The starting design is an 82-residue helical minibinder that lays its first helix against RNA polymerase subunit sigma-70 from Gilvibacter. All structures and binding effects here are computational predictions, with no experimental measurement behind them.

Target: MSNSADFTKLIKQHEGILYKLSNAYADRSEERQDLYQEMVYQLWKSFDSFKGNSSWSTWMYRVALNTAIKYLKLQKRKPDDQQLIPELHRIIEEQDALMDERTQYLYAQIRQLGEVNRAIVLLYLDGKSYEEIGQITGYSPSNIGTRLNRIKAQMRANKPQH

Starting binder: SKEEEEKKEELKAIILLIIIIARRALKRRKGADKEEKKEAAKELKKLYKEVKASKPEISILEKIAEILSEVISSLTGGKINL

Binder I14, L17 and I21 rest on target A5, T8, I11, V40 and W44, and binder I20 on target Q37. Binder R24 and R28 form salt bridges with target E38, the former also with D34. Binder R23 lies against target I85 and hydrogen-bonds to the L84 backbone. Mutated positions below are always the binder's.

Would I to D at position 18 and I to Y at position 21 be worth keeping, given that I18 grazes target S4 and I21 rests on target W44? No, predicted binding declines sharply. The mutant has no reliable placement, perhaps because of the new charge or the bulky ring.

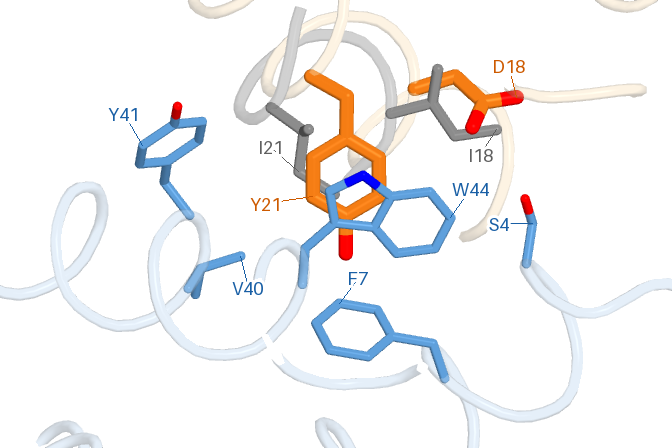
Mutations at 21 (I to Y) and 18 (I to D) near target S4 and W44, with old side chains gray, new ones orange and target residues blue. Dashes in these pictures mark polar contacts in a single prediction; the discussion ignores those that don't recur across predictions.

Is L to I at position 17 with K to L at position 52 an upgrade or a downgrade? L17 sits against target T8, I11 and V40, while K52 brushes target E87 and R90. The prediction is a downgrade, with an uncertain pose. Isoleucine branches nearer the backbone and may fit this patch poorly, though the second mutation could contribute.

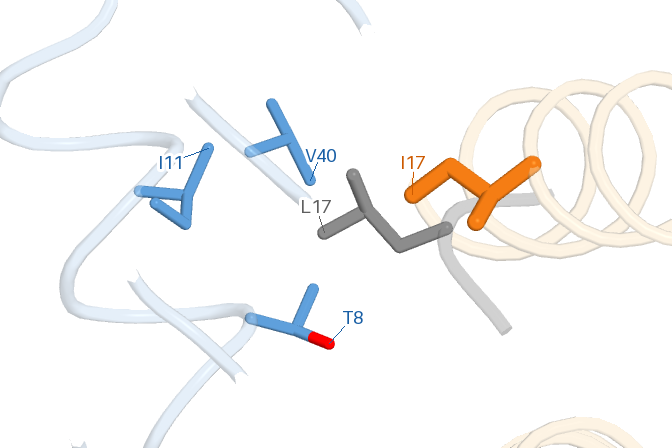
L to I at 17, beside target T8, I11 and V40.

Is binding impaired by K to E at position 27, K to A at position 49 and K to R at position 52? These lysines only skim the target, K27 at D81, K49 at E87, and K52 at E87 and R90. No, predicted binding is preserved. None of the replacements makes a lasting contact, and binder R23 gains a hydrogen bond to the target Q82 backbone. The lysines seem peripheral, and the starting design remains the best design so far.

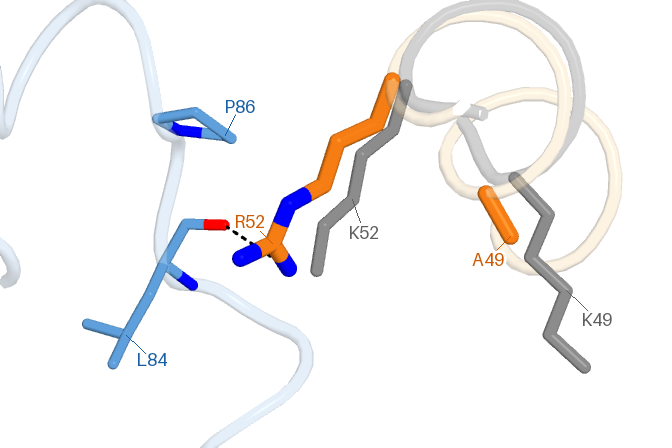
K to R at 52 and K to A at 49, with target L84 and P86.

Would it pay to adopt L to D at position 17, which touches target T8, I11 and V40, and R to Y at position 23, which holds target L84 and I85? No, predicted binding falls steeply, and no trustworthy pose emerges. A short acid probably suits the largely nonpolar patch at 17 badly.

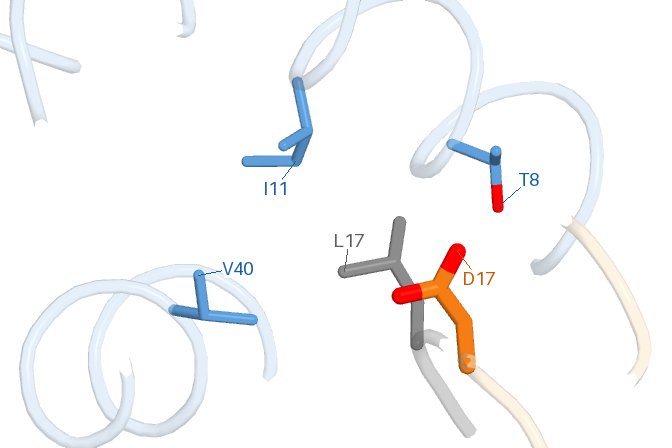
L to D at 17, beside target T8, I11 and V40.

Do E to A at position 10, K to E at position 27 and R to Q at position 28 make an upgrade or a downgrade? E10 and K27 graze target A5 and D81, while R28 pairs with target E38 and leans on Y41. They make a large predicted downgrade, leaving the placement unclear. The mutation at 27 was tolerated earlier, so suspicion falls on the other two.

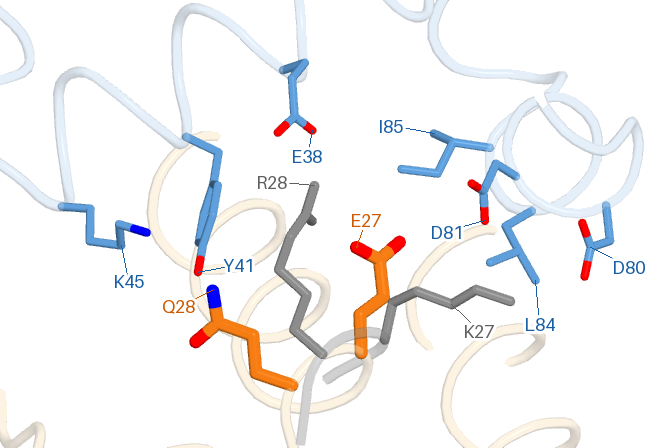
R to Q at 28 and K to E at 27, near target E38, Y41 and D81.

Do R to A at position 24, R to M at position 28 and Y to D at position 48 impair binding? The arginines between them engage target D34, Q37, E38 and Y41, and Y48 brushes target E87 and L88. Yes, severely, by prediction. The pose is unreliable, plausibly because neither replacement for arginine can pair with the target's acids.

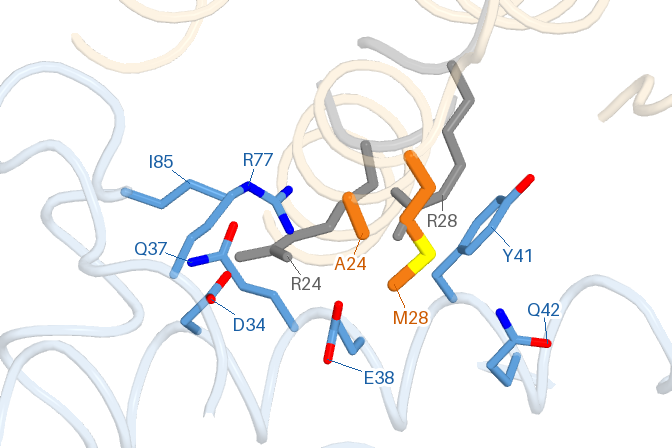
R to A at 24 and R to M at 28, near target D34, E38 and Y41.

Is E to D at position 10, where the glutamate just reaches target A5, worth keeping? No, predicted binding declines, and the pose becomes doubtful. So faint a contact does not explain this, though aspartate is generally less favorable in a helix.

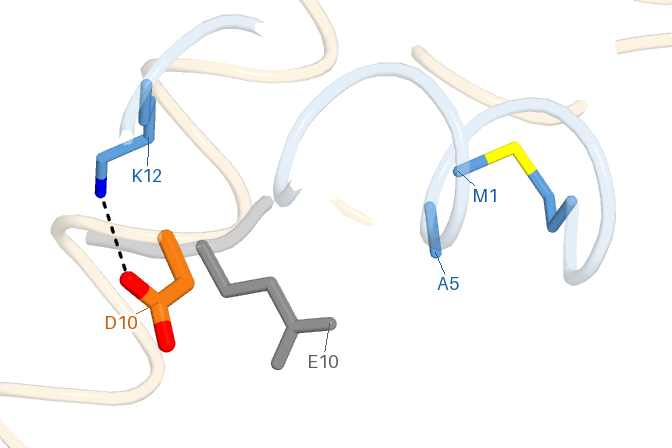
E to D at 10, with target M1, A5 and K12.

Is the mutant with E to R at position 10, I to Y at position 14 and R to K at position 28 an upgrade or a downgrade? The old residues meet target A5 (lightly), A5 and T8, and E38 and Y41, respectively. It is a major predicted downgrade. With no dependable pose, the three effects cannot be separated.

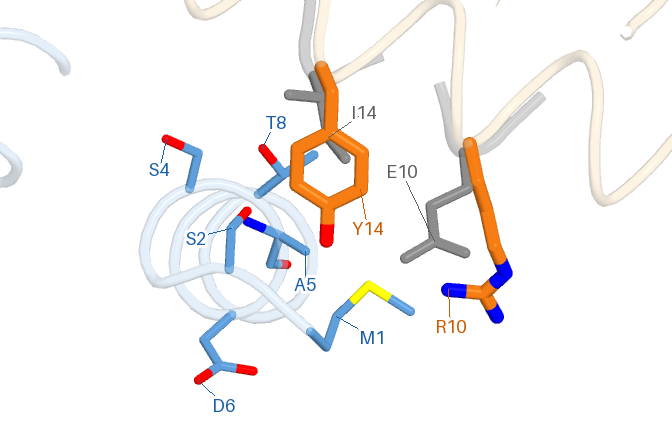
I to Y at 14 and E to R at 10, near target S4, A5 and T8.

Does binding suffer with A to T at position 13, I to W at position 21 and R to I at position 23? A13 skims target T8 and K12, I21 meets target W44, and R23 holds target L84 and I85. Yes, predicted binding is impaired, and the placement is unresolved. Tryptophan may crowd the site, and isoleucine cannot supply arginine's hydrogen bond.

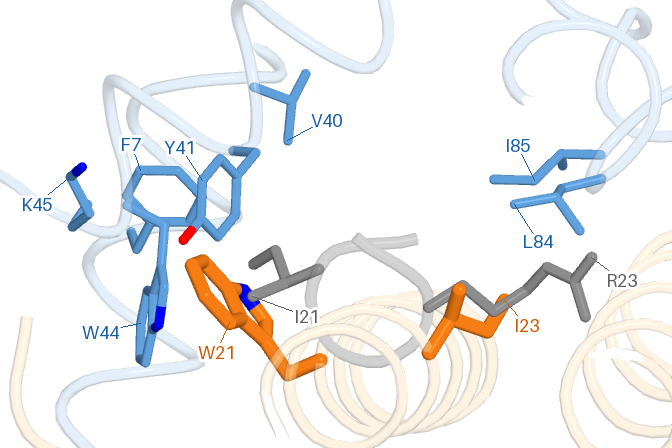
I to W at 21 and R to I at 23, near target W44, L84 and I85.

Should E to D at position 10, I to M at position 21 and K to T at position 27 be adopted? I21 lies on target W44, and the others graze target A5 and D81. No, predicted binding drops heavily, with no credible pose. The loss exceeds that from the mutation at 10 alone, suggesting a further cost at 21 or 27.

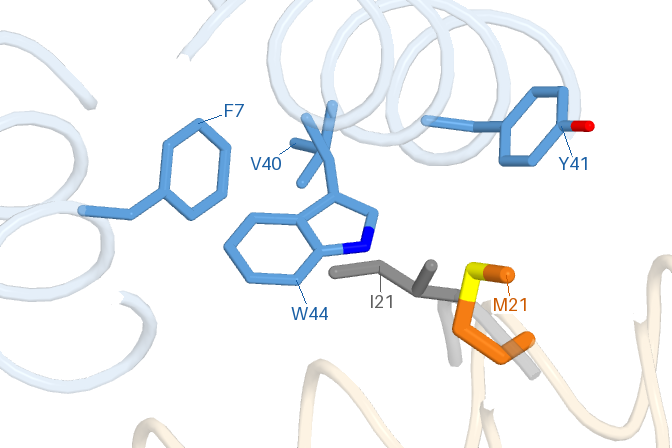
I to M at 21, among target F7, V40, Y41 and W44.

Upgrade or downgrade: I to N at position 14, L to D at position 16 and Y to F at position 48? I14 covers target A5 and T8, L16 has no regular partner, and Y48 skims target E87 and L88. A downgrade is predicted, and the docking is uncertain. Two short polar residues may offer too little packing surface.

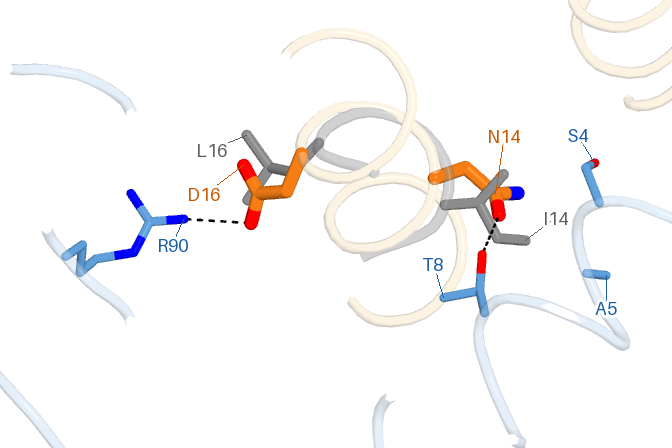
I to N at 14 and L to D at 16, with target A5, T8 and R90.

Is binding impaired by I to V at position 21, R to E at position 24 and K to Y at position 52? I21 touches target W44, R24 pairs with target D34 and E38, and K52 brushes target E87 and R90. Yes, predicted binding weakens, and the pose is in doubt. Repulsion between the new glutamate and the target's acids is one likely cause.

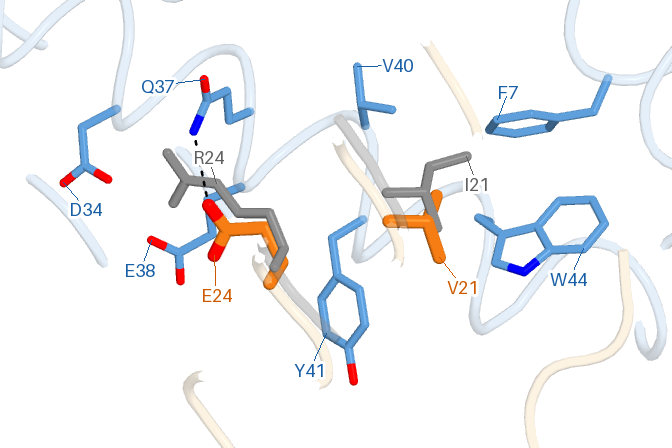
R to E at 24 and I to V at 21, near target D34, E38 and W44.

Would E to I at position 10 and K to Q at position 27, both now only lightly touching the target at A5 and D81, be worth keeping? No, predicted binding declines greatly. No firm placement is found, and the slight original contacts do not explain why.

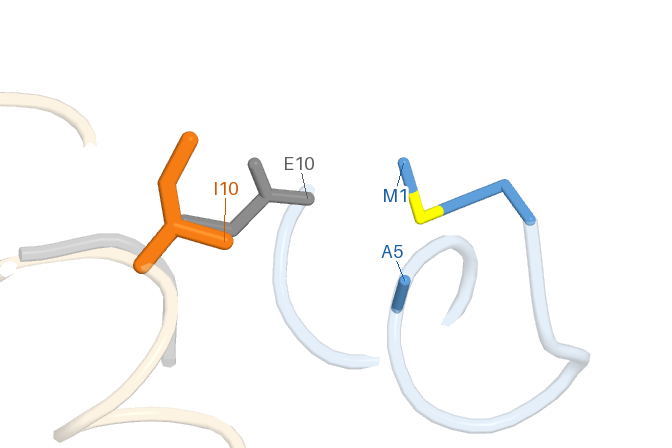
E to I at 10, near target M1 and A5.

Is E to D at position 10, by target A5, with L to E at position 17, on target T8, I11 and V40, a step up or down? It is a long step down in predicted binding, with an unreliable pose. As it fares worse than the mutation at 10 alone, an acid at 17 again looks unwelcome.

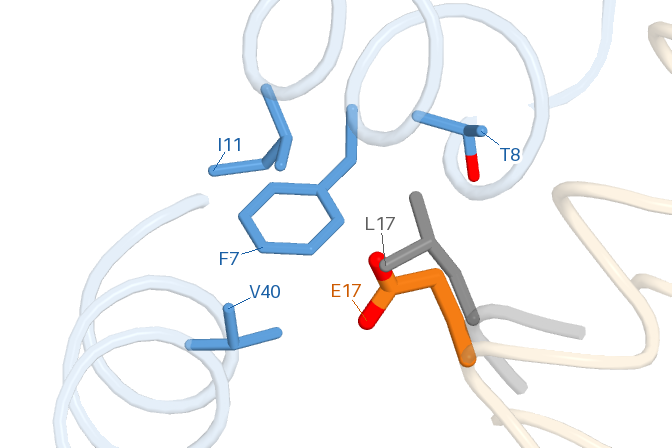
L to E at 17, beside target F7, T8, I11 and V40.

Is binding impaired by I to R at position 14, where isoleucine lies over target A5 and T8? Not at all; predicted binding is enhanced, and this becomes the best design so far. R14 keeps both contacts, adds packing on target S4 and hydrogen-bonds to target S2 and S4, while binder I20 now meets target I85. Arginine's long stem and polar tip seem to suit this mixed surface.

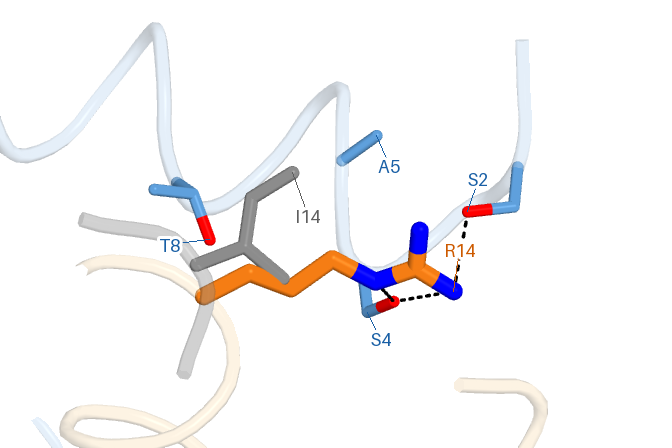
I to R at 14, with target S2, S4, A5 and T8.

Would R to M at position 24 be worth adding, where arginine pairs with target D34 and E38 and lies along Q37, E38 and Y41? No, predicted binding declines from the best design so far. M24 retains the packing but loses the salt bridges, which suggests that the charge itself matters.

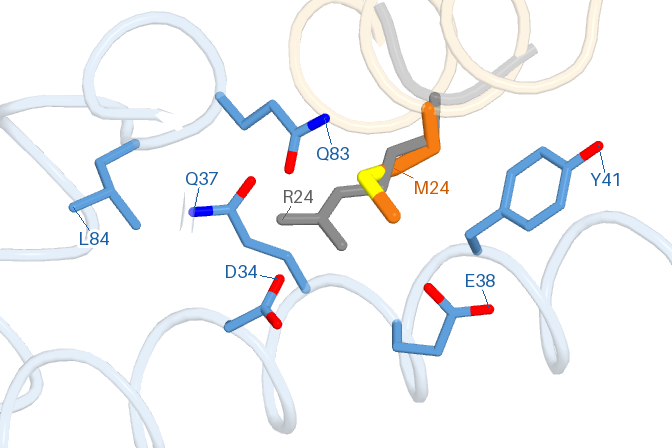
R to M at 24, near target D34, Q37, E38 and Y41.

Is L to F at position 16 with L to Y at position 17 an upgrade or a downgrade? In the best design so far, L16 grazes target E87 and L17 touches target T8 and I11. The pair is a predicted upgrade and is carried forward. F16 packs against target I85, E87 and L88. Y17 keeps the old contacts, adds target K12 and V40, and hydrogen-bonds to target E15 and Y36. Unlike the acids tried here, tyrosine may cover the nonpolar patch while reaching its polar rim, but the two mutations share the credit.

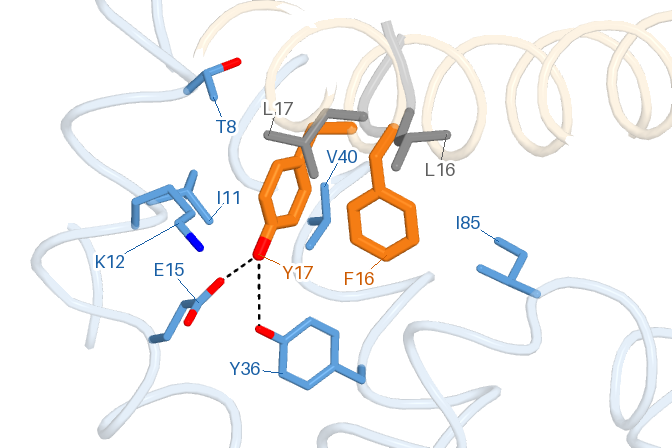
L to Y at 17 and L to F at 16, with target I11, E15, Y36 and I85.

Is binding impaired by A to M at position 25, R to Y at position 28 and I to P at position 58? A25 skims target Y41, R28 pairs with target E38 and leans on Y41, and I58, in the third helix, has no stable target contact. Not at all; predicted binding is greatly enhanced, and all three are kept. M25 and Y28 both pack on target Y41, and Y28 also packs on and hydrogen-bonds to target E38. P58 stays clear of the target.

The pose shifts too. Binder F16 reaches target Y36, binder Y17 reaches target F7, and binder E43 hydrogen-bonds to target W44. Binder K52 loses a salt bridge to target E87, and binder I80 leaves target W44. Fuller coverage of Y41 may help, but no mutation is isolated.

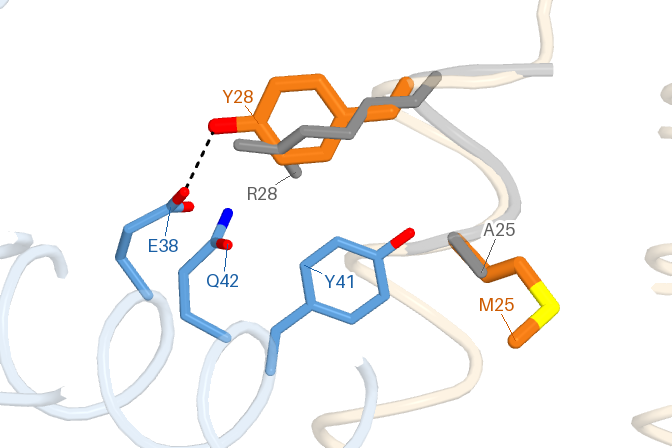
R to Y at 28 and A to M at 25, with target E38, Y41 and Q42.

This mutant is the best design overall, with a confidently modelled interface and far better predicted binding than the start: SKEEEEKKEELKARIFYIIIIARRMLKYRKGADKEEKKEAAKELKKLYKEVKASKPEPSILEKIAEILSEVISSLTGGKINL

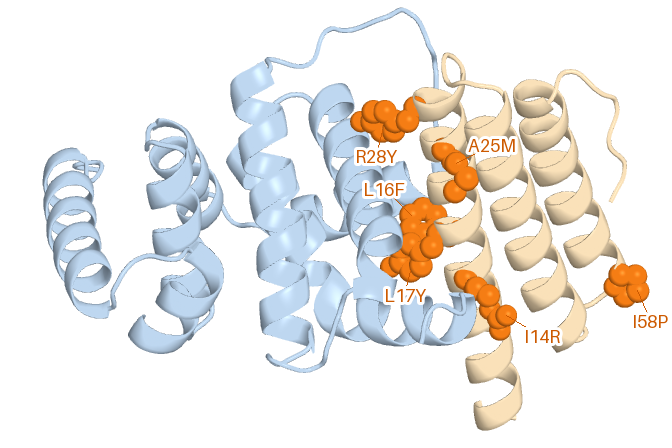
The final complex, with the target pale blue, the binder pale orange and side chains that differ from the start as orange spheres.

For this target, the predictions favor an interface carried by the binder's first helix. Arginine suits position 14, over target S4, A5 and T8, and position 24, against target D34 and E38; single mutations support both. Aromatics are favored as a pair, F16 by target Y36, I85, L88 and I91, and Y17 by target F7, I11 and V40, with a hydrogen bond to E15. Binder M25 and Y28, introduced together with P58, cover target Y41, so position 28 need not be charged. Binder I21 stays on target W44, joined by E43 and L47 from the second helix, while binder E50 hydrogen-bonds to target S4.

The predictions argue against acids at 17, losing the positive charge at 24 and shortening E10 to aspartate. Every mutant that replaces E10 or I21 has poorer predicted binding, so both are best left alone, although most of that evidence comes from combined mutations.